# A minibinder against the corrinoid/iron-sulfur protein small subunit

The binder covers a surface made of a strand edge, a neighbouring face of largely hydrophobic helices, and a few loops and charged side chains around the rim. The target is the small subunit of the corrinoid/iron-sulfur protein from Clostridioides difficile, or possibly one domain of it. The binder has 63 residues, forming two strands and two helices. Nothing here is measured: all structures and effects come from computational prediction.

Target sequence: MSGKNAVLFSAVEDNYKSVGVAGNADGHKVSGQSAVDINLAKQLNILLTQLGVDGGNIIMDVGTAAVGYGFEYVASTMDRIRLAALGQNDTDLQMPIMTNVGDEAWGVKEAVFTEEEAPEWGNQEERGIAMEVSTAASCLIGGSNAVIVKHPESAKVIKNFIKELVG

Starting binder: MRLNDIAHFNPNGEEILMPGNYEPNFYKTKKQKRRTIRILRKLKKKVGIDSEIIDEAIEFVKR

Modelled complex:
């Protein structure tokens, strides 16, 4: 059943028309990338639905660039989306949220500094896995419906964490 | 909400991981909060290096 999984296309304000057309034509999921900007998230969802993308195929990528500003900033953004979507019944925000953890976690100093640059920090790959797992778990707690991770070991740990979390 | 249809394939070979049906009840009740905090503390011990982001998640659950 190789054709059952949708390909996830990422849309931003500059390319949403071509991404929306490609995703809609194939029935794939389309993610709107909004760097912790609720207004942009809503605008992208509206633009995609105006192009004919089914709202059920939209997922919001709120980005984890704000992890450098602290977990509470990422979590409060997701809380505000949920309050608008569910508390105010804003149907333009009633989509799942994903966070691309891998892109951010592997770019932080704990993951990027070599063992020569930071010998006291230990093994570089292990630091990256630890950062990725910690960030992914925290994003899930903060309200993310899905996390994207790069390292297979991170995926194993987070799969177990999700299993424990949801029972 | 249409949460169960999120794609499990990323062209870059990345894993998309999700908890299943959405509307998380991880920390709505005191019992769920206590359980979730226990699971987070277990994870914090496992990863070992950046307890601050997990600590912040724990504080988020407590609110």
């Amino acid at each position: 059943m190789s054709g059952k999984n949708a390909v996830l296309f990422s849309a931003v304000e500059d390319n949403y028309k071509s991404v929306g057309v490609a995703g809609n034509a194939d029935g794939h999921k389309v993610s709107g990338q909004s760097a912790v900007d609720i207004n942009l998230a809503k605008q992208l969802n509206i633009l995609l639905t105006q192009l004919g993308v089914d709202g059920g195929n939209i997922i919001m990528d709120v980005g984890t660039a704000a992890v450098g500003y602290g977990f509470e900033y990422v979590a409060s953004t997701m809380d505000r989306i949920r309050l608008a979507a569910l508390g105010q019944n804003d149907t333009d925000l009633q989509m799942p949220i994903m966070t691309n953890v891998g892109d951010e976690a592997w770019g932080v100093k704990e993951a990027v500094f070599t063992e020569e640059e930071a010998p006291e920090w230990g093994n570089q790959e292990e630091r990256g896995i630890a950062m990725e797992v910690s960030t992914a778990a925290s994003c899930l707690i903060g309200g993310s419906n899905a996390v994207i991770v790069k390292h297979p070991e991170s995926a194993k740990v987070i799969k177990n964490f999700i299993k424990e979390l949801v029972g | 909400m249409r949460l169960n249809d999120i794609a499990h394939f990323n062209p870059n070979g990345e894993e998309i991981l999700m908890p299943g049906n959405y509307e998380p009840n991880f920390y709505k009740t005191k019992k769920q909060k206590r359980r979730t905090i226990r699971i987070l503390r277990k994870l914090k011990k496992k990863v070992g290096i950046d307890s601050e982001i997990i600590d912040e998640a724990i504080e988020f659950v407590k609110r």

Each design makes one or more swaps in the binder and is compared with the parent, the best design up to that point.

## The helical face and the strand edge

Design 1. What do T36L and I54N do? In helix 1, T36 rests on the target's L165, and in helix 2, I54 rests on its S134.

Result: The design scores far below the parent. The binder shifts, L36 meets the target's I141, and N54 hydrogen-bonds to its S134 and S138. Binder F26 and Y27 each lose a contact. The new polar bonds may not repay the disturbed packing, though either swap could be responsible.

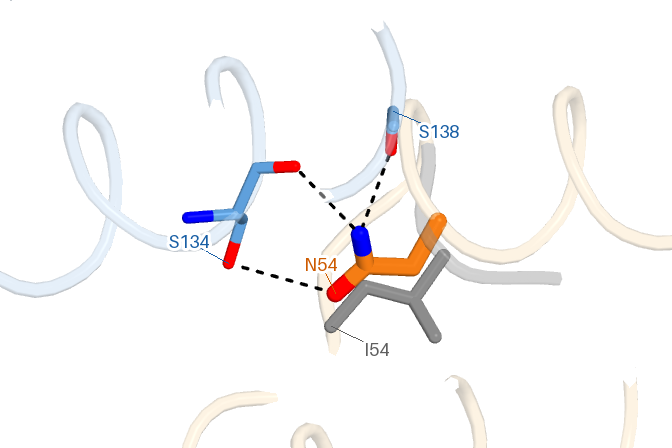
I54N beside the target's S134 and S138, with the old side chain gray, the new one orange and target residues blue, as in all close-ups. Dashes in these pictures mark polar contacts in a single prediction; the text counts only contacts that most of the models share.

Design 2. How does N10L fare in strand 1, where N10 only grazes the target's I148?

Result: It is predicted to be tolerated, scoring about level with the parent, which stays. In a shifted pose, L10 lies against the target's K150, H151 and P152. Strand 2 gains backbone bonds while binder M1 and A7 lose contacts, so gains and losses may cancel.

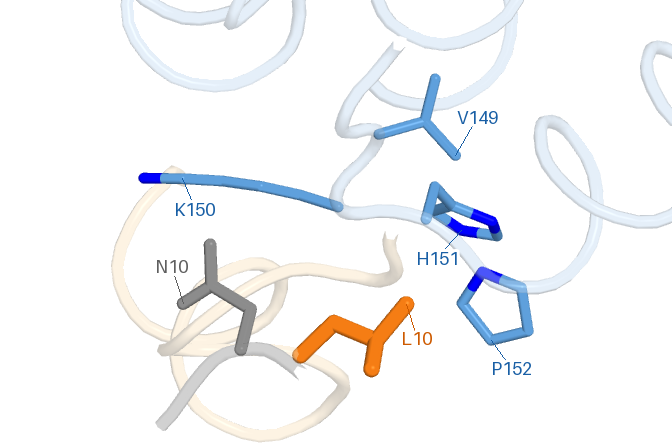
N10L with the target's V149, K150, H151 and P152, the old binder overlaid on the new pose.

Design 3. What follows from K42L and L43H in helix 1? K42 forms a salt bridge with the target's E164, and L43 sits against its V133 and F161.

Result: The pair is predicted to be severely damaging, and the binder cannot be placed reliably. Removing a charge pair and putting polar histidine on a greasy patch are both plausible causes.

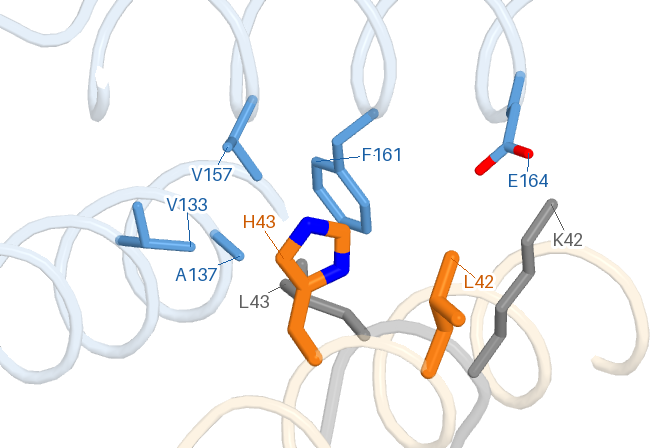
K42L and L43H overlaid on the parent's pose, with the target's V133, A137, V157, F161 and E164.

Design 4. What about R35L and L40F, also in helix 1? R35 hydrogen-bonds to the target's backbone at E164 and L165, while L40 touches its I141 and F161.

Result: The modelled interaction gets weaker. L35 lies on the target's F161, E164 and L165 but cannot make arginine's hydrogen bonds. F40 meets the target's S134 and A137 instead, suggesting that the larger ring may help displace the helix.

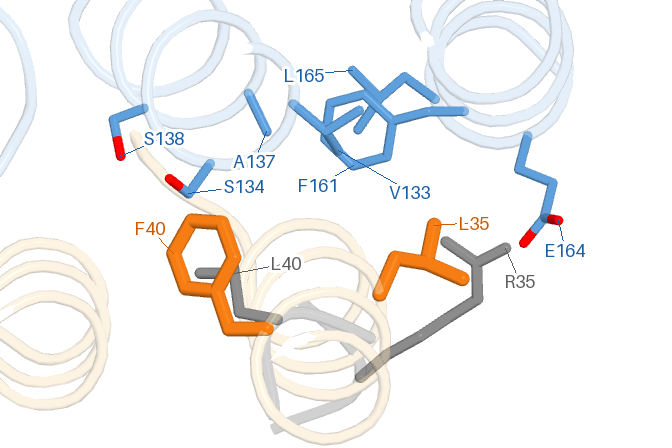
R35L and L40F near the target's S134, A137, F161, E164 and L165, the old binder overlaid on the new pose.

## Strand 1 and the outer contacts

Design 5. What happens with H8I and F60Y? H8, in strand 1, brushes the target's N5. F60, in helix 2, contacts its A75, D79 and G142.

Result: The design scores above the parent and replaces it. The pose changes, with I8 pairing its backbone with the target's V147 and nestling against A155, I158 and K159. Y60 keeps a ring on the helical face and hydrogen-bonds to the target's D79. Both changes look chemically suitable, but their contributions cannot be separated.

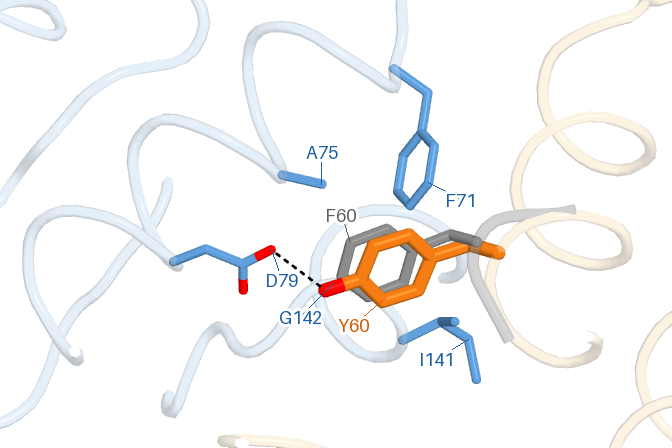
F60Y with the target's F71, A75, D79, I141 and G142.

Design 6. Where do L3Q and R35L lead? L3, in the N-terminal loop, now makes faint contact with the target's V7. R35 still bonds to the target's backbone at E164 and L165.

Result: The swaps are predicted to diminish binding. The binder moves, and neither new residue holds a lasting contact. R35L has now accompanied a decline twice, which hints that arginine's bonds matter, although it is not tested alone.

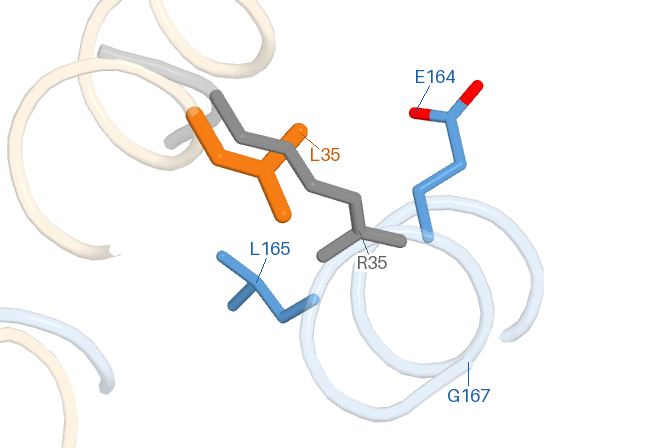
R35L near the target's E164, L165 and G167.

Design 7. What does N10L do in the current parent, where N10 pairs its backbone with the target's N145?

Result: This time the swap is predicted to be advantageous, and it is carried forward. The pose shifts, L10 settles on the target's V149 and A155, and binder M1 reaches the target's P96, N145 and A146. The earlier swaps probably position the strand so that leucine can find a nonpolar site. The same swap can have different effects in different parents.

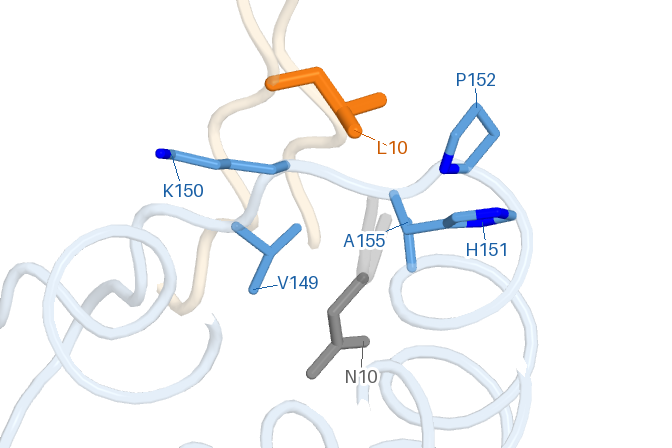
N10L with the target's V149, K150, H151, P152 and A155, the old binder overlaid on the new pose.

Design 8. How do E15D and Y60A compare with the parent? E15, in strand 2, forms a salt bridge with the target's K29. Y60 touches its F71 and A75 and bonds to D79.

Result: The design scores below it. Neither replacement keeps a stable contact, and the pose moves. Aspartate retains the charge but may lack the reach, while alanine offers neither ring nor hydroxyl.

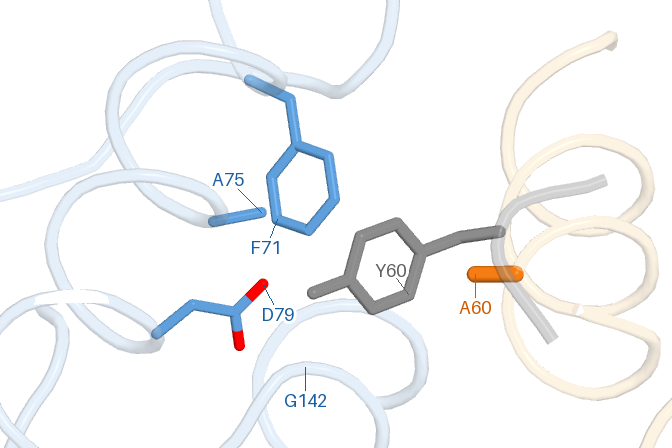
Y60A with the target's F71, A75, D79 and G142.

## The central loop and helix 2

Design 9. What comes of N21L and P24K, in the loop after strand 2? N21 has no consistent partner, and P24 leans on the target's R82.

Result: The pair is predicted to boost binding, and this design becomes the parent. L21 touches the target's V166. K24 keeps the contact with the target's R82 and adds a salt bridge to D79. Either addition could explain the gain, since each matches the chemistry it faces.

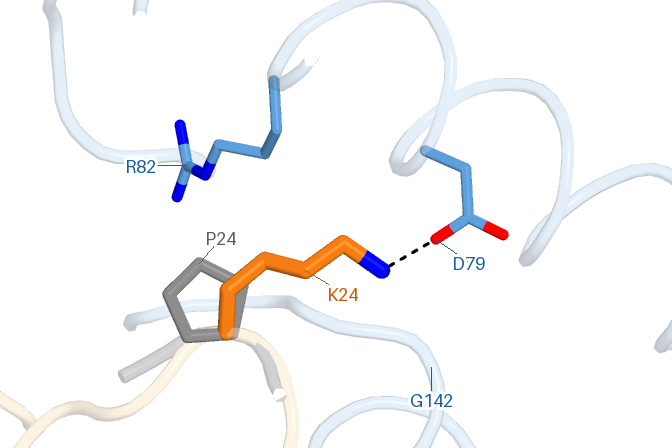
P24K with the target's D79, R82 and G142.

Design 10. What is the effect of E56Y in helix 2, where E56 just skims the target's F71?

Result: The modelled interaction weakens. Y56 lies against the target's E72, while binder Y22 loses its packing and hydrogen bond with the target's R82. That indirect loss may outweigh the new contact.

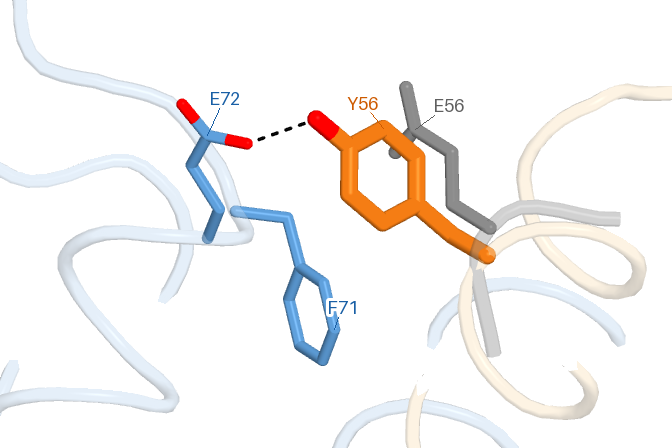
E56Y with the target's F71 and E72.

## The N-terminal segment and its neighbours

Design 11. How does strand 1 respond to I8A and F9W? I8 fits among the target's V147, A155, I158, K159 and I162. F9 touches its K29, A146 and I148 and pairs with the backbone of V147 and V149.

Result: The swaps are predicted to be damaging. In a shifted pose, A8 makes only a backbone bond to the target's V147, and W9 moves to its I59 and A146 without the former pairing. Underfilling one site and crowding the next may push the strand out of register.

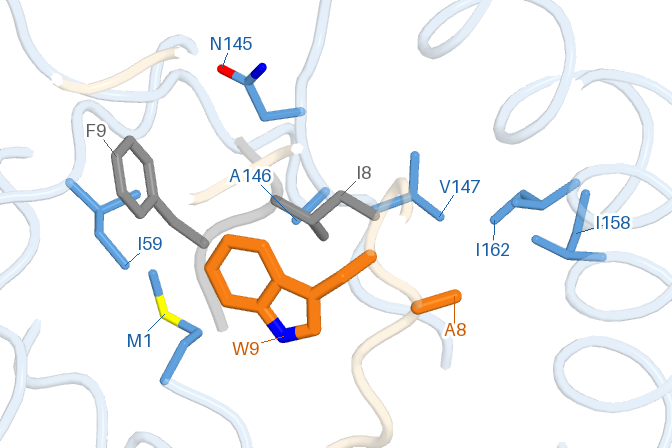
I8A and F9W near the target's I59, N145, A146, V147, I158 and I162, the old binder overlaid on the new pose.

Design 12. What do M1E and E15G bring? Binder M1 lies on the target's P96, N145 and A146, and E15 pairs with its K29.

Result: Predicted binding falls sharply. Neither new residue stays in touch with the target, and binder L3 and D5 lose their bonds to its N145 as the pose shifts. Glutamate probably suits methionine's site poorly, and glycine removes the salt bridge and may loosen strand 2.

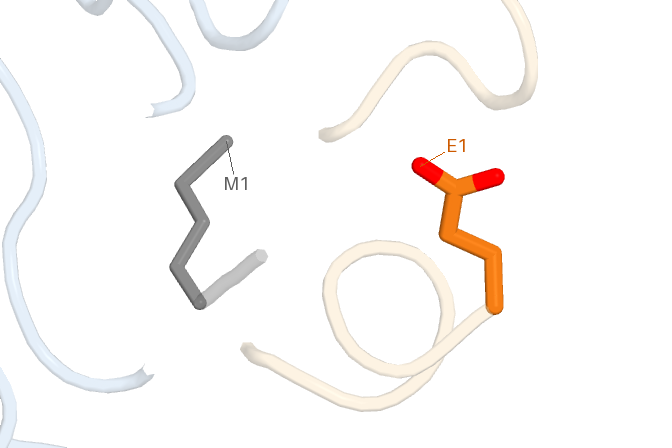
M1E, the old binder overlaid on the new pose, with no target residue near enough to draw.

Design 13. What about the loop swaps L3I and L21F? L3 now contacts the target's Q94 and M95 and makes a backbone bond to N145. L21 touches the target's V166.

Result: The design scores far below the parent. I3 keeps leucine's contacts and adds the target's R82 and L86, and F21 still meets V166. Binder Y22 and K24 lose some packing, perhaps because their loop is disturbed, but the contacts do not readily explain so large a drop.

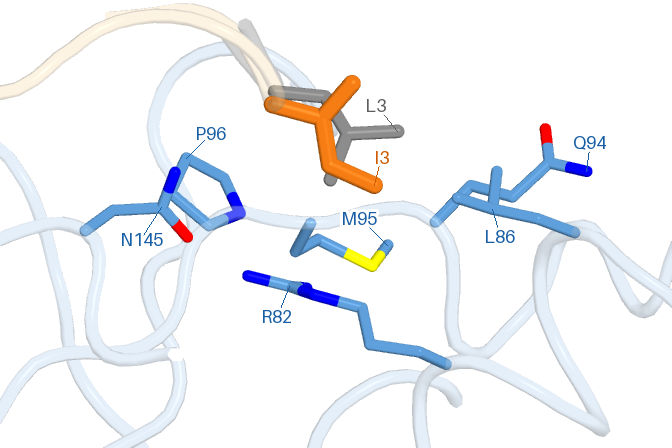
L3I with the target's R82, L86, Q94, M95, P96 and N145.

## The loops, helix 2 and strand 1

Design 14. How do K24A and A57D fare? K24 lies along the target's D79 and R82, forming a salt bridge with D79. A57, in helix 2, sits on the target's S138.

Result: They are predicted to diminish binding. A24 only brushes the target's R82 and G143. D57 hydrogen-bonds to its S138, but binder L40, I49 and I53 each lose a contact. The missing salt bridge, a charge in a tight spot, or both may be at fault.

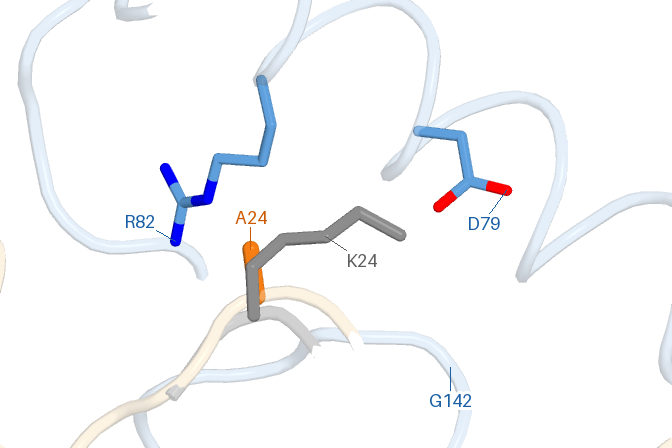
K24A with the target's D79, R82 and G142.

Design 15. What does L3W do alone, at the position touching the target's Q94, M95 and N145?

Result: The modelled interaction gets weaker. W3 retains the target's M95 and the bond to N145 but trades Q94 for L86. No replacement tried here is part of a gain, so leucine's particular shape may fit best.

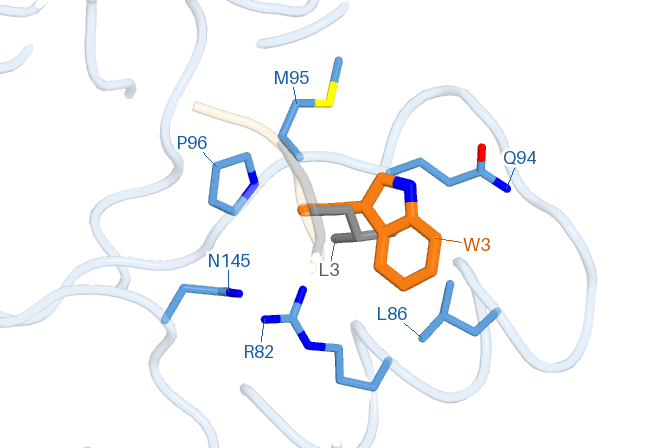
L3W with the target's R82, L86, Q94, M95, P96 and N145.

Design 16. What follows from I8V and Y27L? I8 occupies the site between the target's V147 and its helix around I158. Y27, in the central loop, rests on the target's I141 and hydrogen-bonds to its backbone.

Result: The pair is predicted to be strongly damaging. V8 reaches only the target's V147 and A155, and L27 scarcely meets I141. As with I8A, a smaller side chain seems to underfill the site, though the loss of tyrosine's ring and hydroxyl could matter as much.

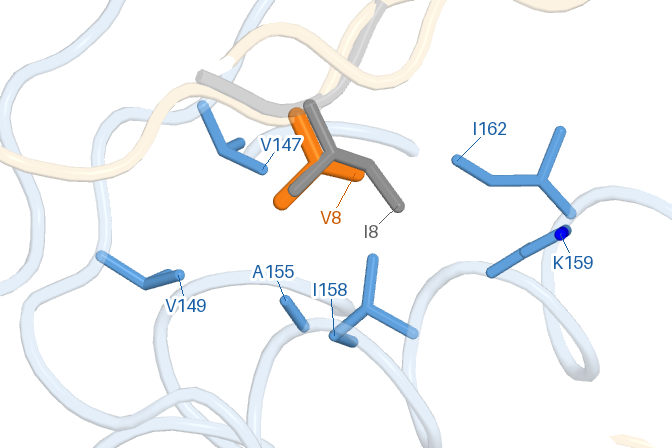
I8V with the target's V147, V149, A155, I158, K159 and I162.

Design 17. What happens with A7L in strand 1, where A7 pairs its backbone with the target's N145 and V147?

Result: The design lands far below the parent in score. L7 keeps the pairing and touches the target's A146, but binder M1 loses A146, L10 loses V149, and E15 loses its salt bridge with K29. The extra bulk probably crowds its neighbours out of place.

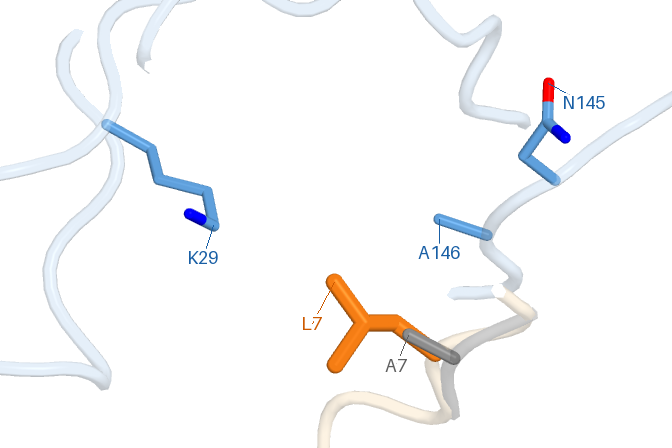
A7L with the target's K29, N145 and A146.

## The whole interface

The overall best is design 9, which carries H8I, N10L, N21L, P24K and F60Y. It scores far above the starting binder, and its interface is predicted with confidence.

Final binder: MRLNDIAIFLPNGEEILMPGLYEKNFYKTKKQKRRTIRILRKLKKKVGIDSEIIDEAIEYVKR

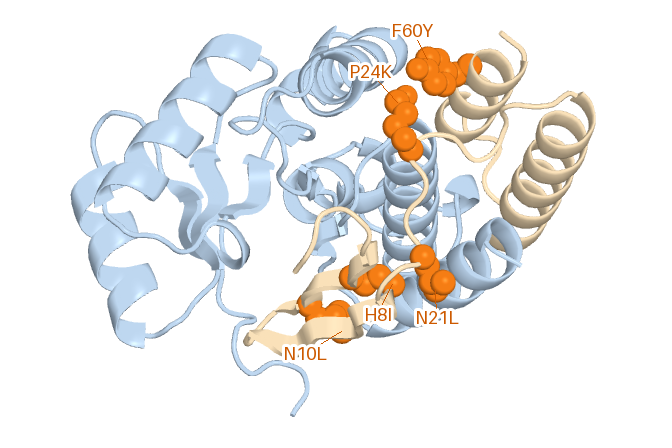
The final complex, with the target pale blue, the binder pale orange and side chains that differ from the start as orange spheres.

Along the target's N145 to V149 edge, the predictions favor a paired strand with closely fitted side chains. That means small alanine at binder position 7, isoleucine at 8 reaching the target's I158 and I162, phenylalanine at 9 and leucine at 10. Binder M1 and L3 cover the adjoining loop around the target's M95.

On the helical face, they favor nonpolar side chains, with binder L40 and L43 on the target's V133, I141 and F161, and I54 and A57 against its S134 and S138. At the rim, binder L21 covers the target's V166. Long charged side chains pair binder E15 with target K29, K24 with D79, and K42 with E164. Binder Y60 also bonds to D79, while Y27 and R35 bond to the target's backbone. Most of these preferences rest on paired swaps and are less certain individually.

The predictions argue against extra bulk at binder positions 3, 7 and 56. More tentatively, they disfavor smaller residues at 8, polar ones within the helical packing, and shortening or neutralizing the side chains that bond to the rim. A new contact is worth little if it dislodges existing ones.